# Side-chain swaps in a nanobody against limonene-1,2-epoxide hydrolase

The target is limonene-1,2-epoxide hydrolase from Chloroflexota: MRSPAEVVNAFIAEWQQPRPDPARLASYFTEDAVYHNIPAQPVKGPEAIAAVFQGFLAQVESRGWEVLRQVADGNFVMNERIDRFAAGDRLIELPVAGAFEVRGERICAWRDYFDMNTWLKALSGS

The starting nanobody, numbered sequentially along its chain, is: QLQLVESGGGLVQAGGSLRLSCTASGSPLLMGWFRQGPGKEREFVASILIAGGIIYYADSVKGRFTISRDNAKNTLYLQMNSLKSEDTAVYYCAAFAVSPAGKGSTHWGKGTRVTVSS

Folding the sequences together gives this model.
Amino acid sequence: MRSPAEVVNAFIAEWQQPRPDPARLASYFTEDAVYHNIPAQPVKGPEAIAAVFQGFLAQVESRGWEVLRQVADGNFVMNERIDRFAAGDRLIELPVAGAFEVRGERICAWRDYFDMNTWLKALSGS
Amino acid sequence: QLQLVESGGGLVQAGGSLRLSCTASGSPLLMGWFRQGPGKEREFVASILIAGGIIYYADSVKGRFTISRDNAKNTLYLQMNSLKSEDTAVYYCAAFAVSPAGKGSTHWGKGTRVTVSS
Repeated sequence: MRSPAEVVNAFIAEWQQPRPDPARLASYFTEDAVYHNIPAQPVKGPEAIAAVFQGFLAQVESRGWEVLRQVADGNFVMNERIDRFAAGDRLIELPVAGAFEVRGERICAWRDYFDMNTWLKALSGS
Repeated sequence: QLQLVESGGGLVQAGGSLRLSCTASGSPLLMGWFRQGPGKEREFVASILIAGGIIYYADSVKGRFTISRDNAKNTLYLQMNSLKSEDTAVYYCAAFAVSPAGKGSTHWGKGTRVTVSS
């Protein structure tokens, strides 16, 4: 049985691939999972979560997620990481603090805290 | 080519409301609103990362403005409430998209004028 930290490690490892499969990513989640990018509304359930990943990965490639630090306490895992993406020829490095709750070897909650300023530079043309 | 058509600007009294619309002709990754007041540089107002609906507001409009999107119509909205004279500006819709050739670029609308009278 994988520990909560091992589940999170496996999930983050999927993002080392440029275009991880949205259905495979969604399979890491419980049926009642809540995925919450804090600047957004929460998304509930694997189907809706897969749709978010599919929409994002249509125009964005992962360039590897780098975990800087991670701690686990029971079913709760937090990490500090840098999520690297390419949107066409634009490279984006997004510092993120993530919180995960794991149940039965699947993620039941995922909250990402980050500053949208990095994405705003792409929108403004700078 | 991605094209943006804005509407909804006008004259409104302070404390009033307006709703801006922007229709996009493609599949942008990000959309947002910028504004440029008289004699000022263009400044960010609000944005949405289309996948996942990730929304961000400038501090000056937070709590008063609401950005939203109708996915079926590919239309971005900005609901502006509790308008102040400082909100007077030309409002520009912006969208970032990756072309089939792999180039990321930002596209701008022509702008829609909002005037808030005191």

Every structure and binding outcome here is a prediction from a modelled interface, not a measurement.

(1) All told, the A97T/T106L mutant is predicted to bind far more weakly than the starting design, which remains the incumbent. Binder T106 rests on target L123 and hydrogen-bonds to the backbone of target A122 and L123, whereas binder A97 only grazes target Q59. Leucine cannot make those side-chain bonds, a likely cost, although the mutant yields no reliable pose to inspect.

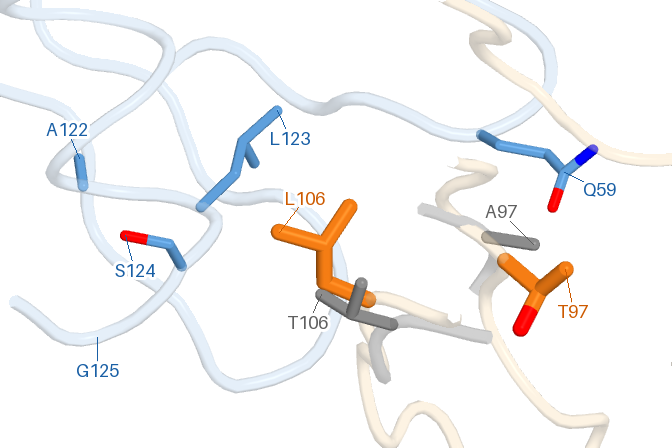
A97T/T106L near target Q59, A122 and L123, with old side chains gray, new ones orange and target residues blue. The close-ups each come from a single predicted structure, whose polar contacts are dashed; the description keeps to bonds found in a majority of the models.

(2) Once G53M/T106V is introduced, the predicted interaction weakens sharply. Binder G53 lies at the fringe of target A40 and Q41. Valine keeps threonine's shape at binder position 106 but lacks its hydroxyl, again suggesting that the hydrogen bonds matter. With no dependable model of the complex, the methionine cannot be ruled out.

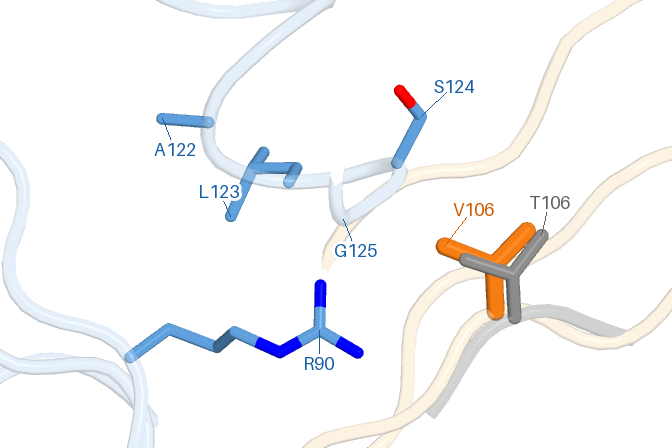
T106V beside target R90, A122, L123 and S124.

(3) With G53S/G102A in place, the binder is expected to bind far worse, and its placement becomes uncertain. In the incumbent, binder G102 forms a backbone-to-backbone hydrogen bond with target D89. Glycine allows backbone angles that other residues resist, so either swap may distort a binding loop.

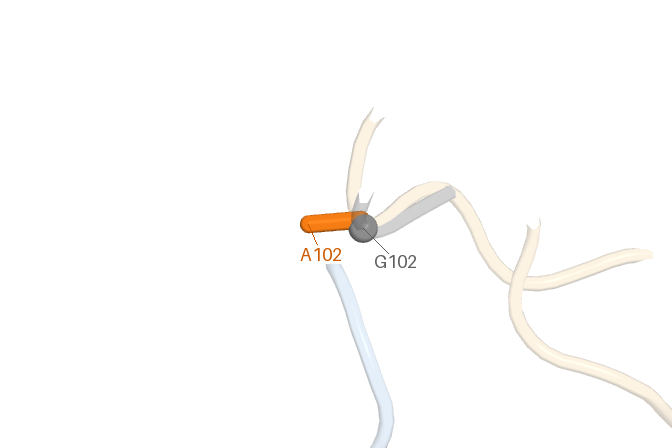
G102A, with no target residue near enough to be drawn.

(4) Overall, the F96I/V98N mutant is computed to bind much more weakly and finds no convincing pose. Binder F96 lies against target A87, R90, A122 and L123, while binder V98 meets target A87 and G88 and bonds through its backbone to target Q59. Removing the ring and making the valine polar probably undermines this packing.

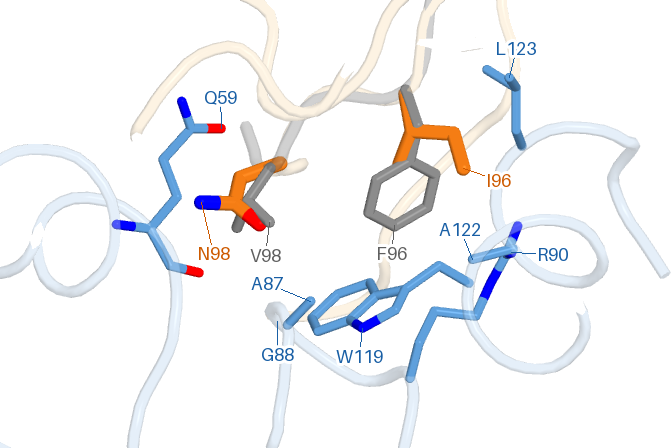
F96I/V98N laid onto the incumbent's pose, near target Q59, A87, R90 and L123.

(5) Once P28E/G52L is introduced, the predicted interaction persists essentially unaltered, and neither swap is kept. Binder E28, like the proline, only brushes target Q59. Binder L52 reaches target F56, where glycine merely skirted target A40 and V52. Shifts elsewhere may offset this gain, including lost contact between binder L30 and target W119.

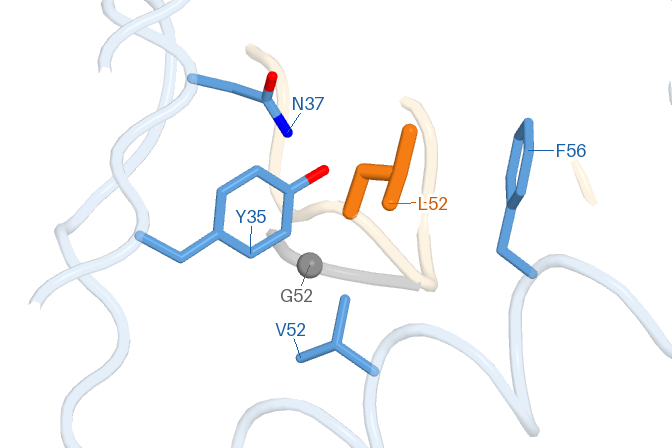
G52L among target Y35, N37, V52 and F56.

(6) With S47F/V98H in place, predicted binding is far worse, and no trustworthy complex emerges. Binder S47 scarcely reaches target M116, L120 and L123, whereas binder V98 fits against target A87 and G88. Both swaps add bulk. Histidine may suit the valine's site poorly, as asparagine may have, but this pair cannot separate the causes.

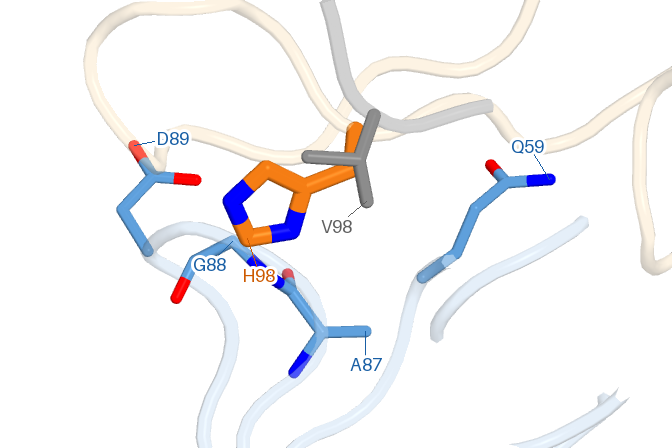
V98H superimposed on the incumbent's pose, beside target Q59, A87, G88 and D89.

(7) All told, the A51I/A94V mutant is predicted to bind far more weakly. Binder A51 already sits against target G55 and F56, and binder A94 against target L123. Branched side chains could overcrowd either spot, though the mutant cannot be placed well enough to show a clash.

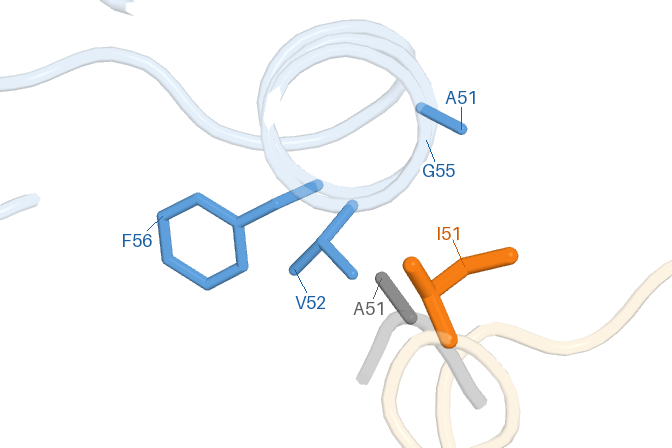
Binder swap A51I facing target A51, V52, G55 and F56.

(8) Once G52F/T106N is introduced, the predicted interaction strengthens, and this mutant becomes the incumbent. Binder F52 nestles against target Y35, V52 and F56, a largely nonpolar patch that glycine left uncovered. Binder N106 loses threonine's hydrogen bonds, and binder L30 and F34 also give up contacts. The new ring plausibly outweighs these losses. The bonds at position 106 thus appear dispensable here, although a polar side chain may still matter.

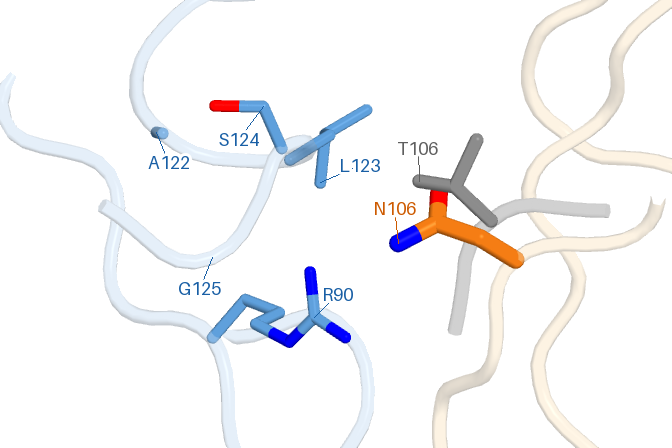
T106N near target R90, A122, L123 and S124.

(9) With L49V/Y56Q in place, the binder is expected to bind worse than the new incumbent. Binder V49 keeps target W119 but no longer reaches target M116. Binder Q56 retains target M116 while losing the tyrosine's contacts with target N117 and L120. Thinner coverage of this target helix is a likely explanation, and either swap could be responsible.

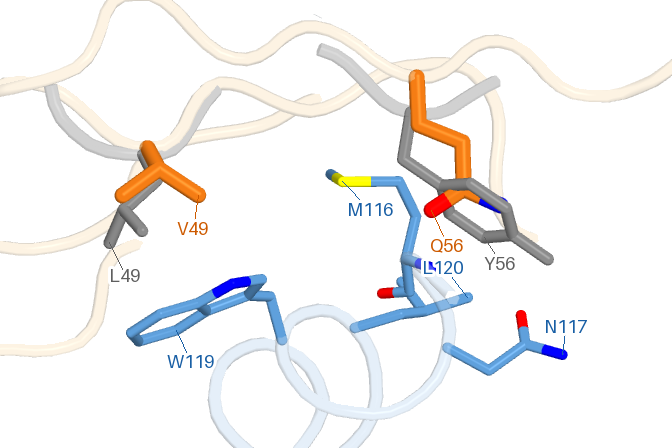
L49V/Y56Q along target M116, N117, W119 and L120.

(10) On balance, the G53M/A97Y mutant is predicted to bind about as well as the incumbent and is not retained. Binder M53 hardly meets target A40, and binder Y97 makes fuller contact with target Q59 than alanine did, to no evident benefit. Tolerance of methionine here points toward T106V as the liability in mutant 2, although the backgrounds differ.

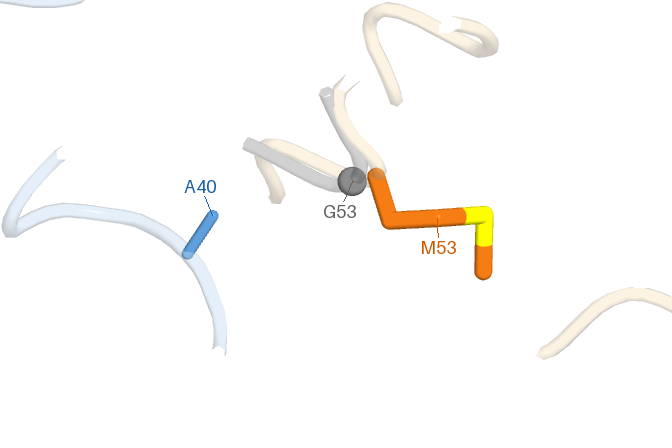
G53M next to target A40.

(11) Once V98S/N106T is introduced, the modelled interaction weakens greatly, despite added hydrogen bonds. Binder T106 again bonds to the backbone of target A122 and L123, and binder S98 adds a bond to that of target Q59. However, serine loses valine's packing against target Q59 and G88, and binder L29 leaves target L123. Nonpolar contact at position 98 may be worth more than new bonds, which must compete with water.

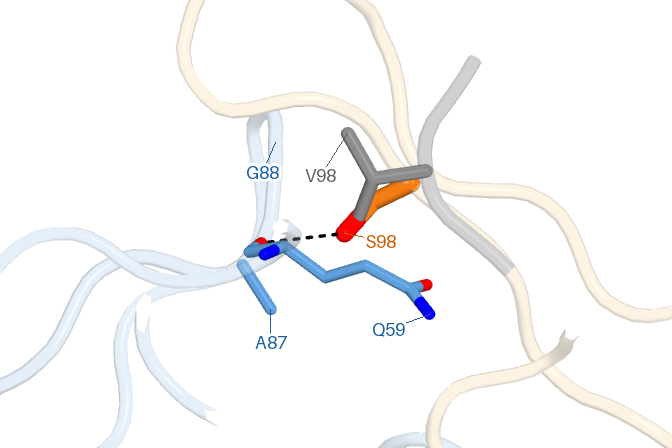
V98S beside target Q59, A87 and G88.

(12) With P28A/L49I in place, predicted binding is worse. Neither site changes partners: binder A28 skims target Q59, and binder I49 still meets target M116 and W119. Elsewhere, packing is both gained and lost, and binder S27 loses its backbone hydrogen bond to target Q59. Removing proline may loosen that loop, or isoleucine's branching may shift the fit.

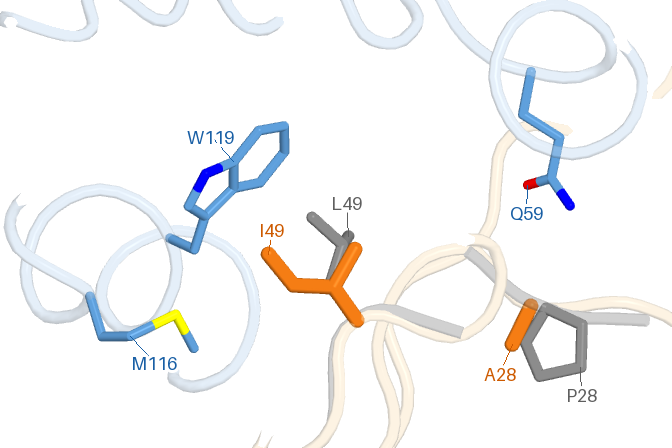
P28A/L49I with target Q59, M116 and W119.

(13) All told, the F52V/A97V mutant is computed to bind much as before, and the incumbent stays. Binder V52 holds target V52 and F56 but gives up target Y35, while binder V97 remains marginal to target Q59. Binder N106 gains hydrogen bonds to target R90 and L123. Either these compensate, or a smaller hydrophobic residue suffices at position 52.

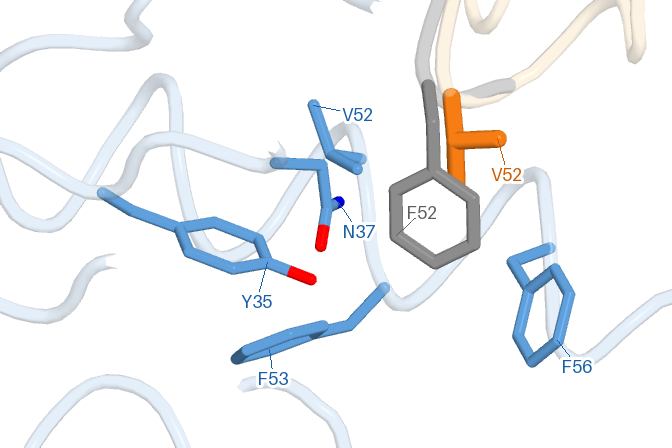
F52V among target Y35, V52, F53 and F56.

(14) Once S47F/G104S is introduced, the predicted interaction strengthens, and both swaps carry forward. Binder F47 spans target M116, W119, L120 and L123, a hydrophobic helix face that serine barely reached. Binder S104 hydrogen-bonds to target D89 through both backbone and side chain. Binder L30 also regains target W119, while binder Y56 loses target N117 and L120. Either swap may drive the gain, and V98H now looks the likelier problem in mutant 6.

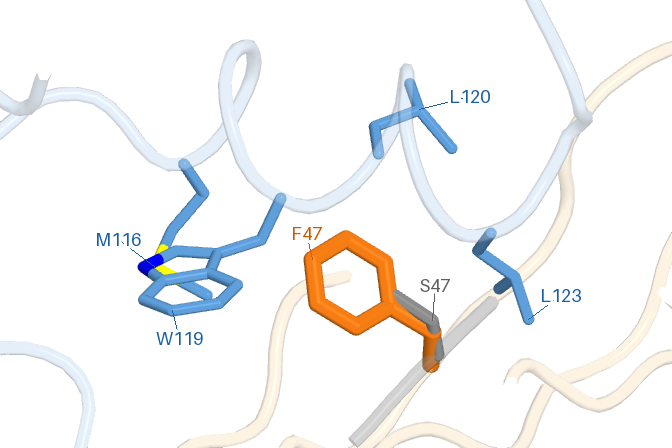
S47F against target M116, W119, L120 and L123.

(15) With L29Y/G32M in place, the binder is expected to bind far worse, and no credible bound arrangement is found. Binder L29 is tucked against target F56, Q59 and V60, and binder G32 just reaches target L123. Tyrosine may be too large for the leucine's niche, or methionine may disturb the nanobody's own packing.

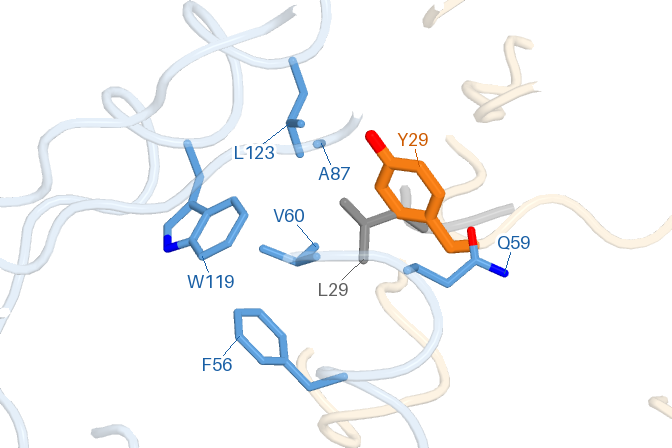
L29Y near target F56, Q59, V60 and W119.

(16) Overall, the I54N/Y56S mutant is predicted to bind more strongly and becomes the incumbent. Binder N54 keeps target A40, F114 and M116 but drops target N37 and P39. Binder S56 meets target M116, by now the tyrosine's only packing partner, and binder F34 loses target L120. These contacts do not explain the gain. Since tyrosine appears expendable here, L49V becomes the likelier cost in mutant 9, though that mutant lacked F47.

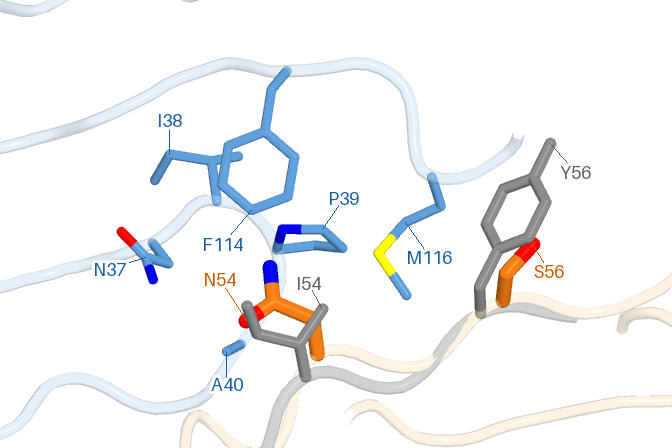
I54N/Y56S beside target N37, P39, A40, F114 and M116.

The best design carries S47F/G52F/I54N/Y56S/G104S/T106N, has a confidently modelled interface and is predicted to bind far better than the start: QLQLVESGGGLVQAGGSLRLSCTASGSPLLMGWFRQGPGKEREFVAFILIAFGNISYADSVKGRFTISRDNAKNTLYLQMNSLKSEDTAVYYCAAFAVSPAGKSSNHWGKGTRVTVSS

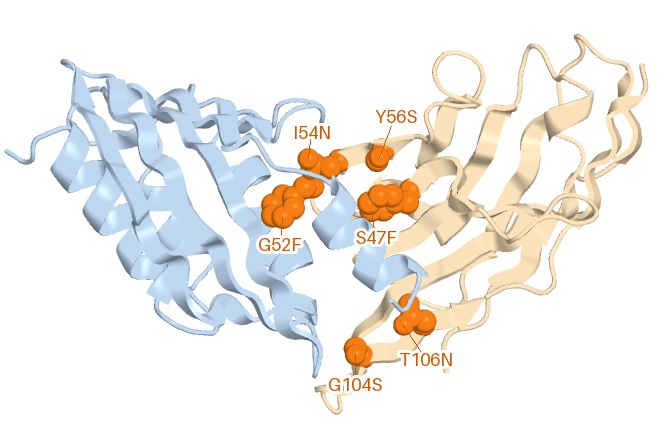
The final complex, with the target pale blue, the binder pale orange and side chains that differ from the start as orange spheres.

The predictions favor a binder that covers two hydrophobic helical surfaces. On one, binder L30, F34, F44, F47, L49, A94 and F96 share the face formed by target M116, W119, L120 and L123. On the other, binder L29, A51 and F52 surround target F56. An aromatic ring suits binder position 47, and a hydrophobic side chain suits 52, where valine may serve as well as phenylalanine.

Around this core, the models favor polar residues: binder S104 bonds to target D89, binder N106 bonds in the final complex to the backbone of target A122 and L123, and binder N54 and S56 are preferred as a pair. The backbones of binder S27 and V98 hold target Q59.

The predictions argue for keeping binder V98, since every mutant with a polar replacement fares far worse. They also disfavor aliphatic residues at binder position 106 and β-branched ones at 49. Single examples caution against added bulk at 29, 32, 51 or 94 and against losing F96 or G102. Because all swaps come in pairs, each preference for an individual position remains an inference.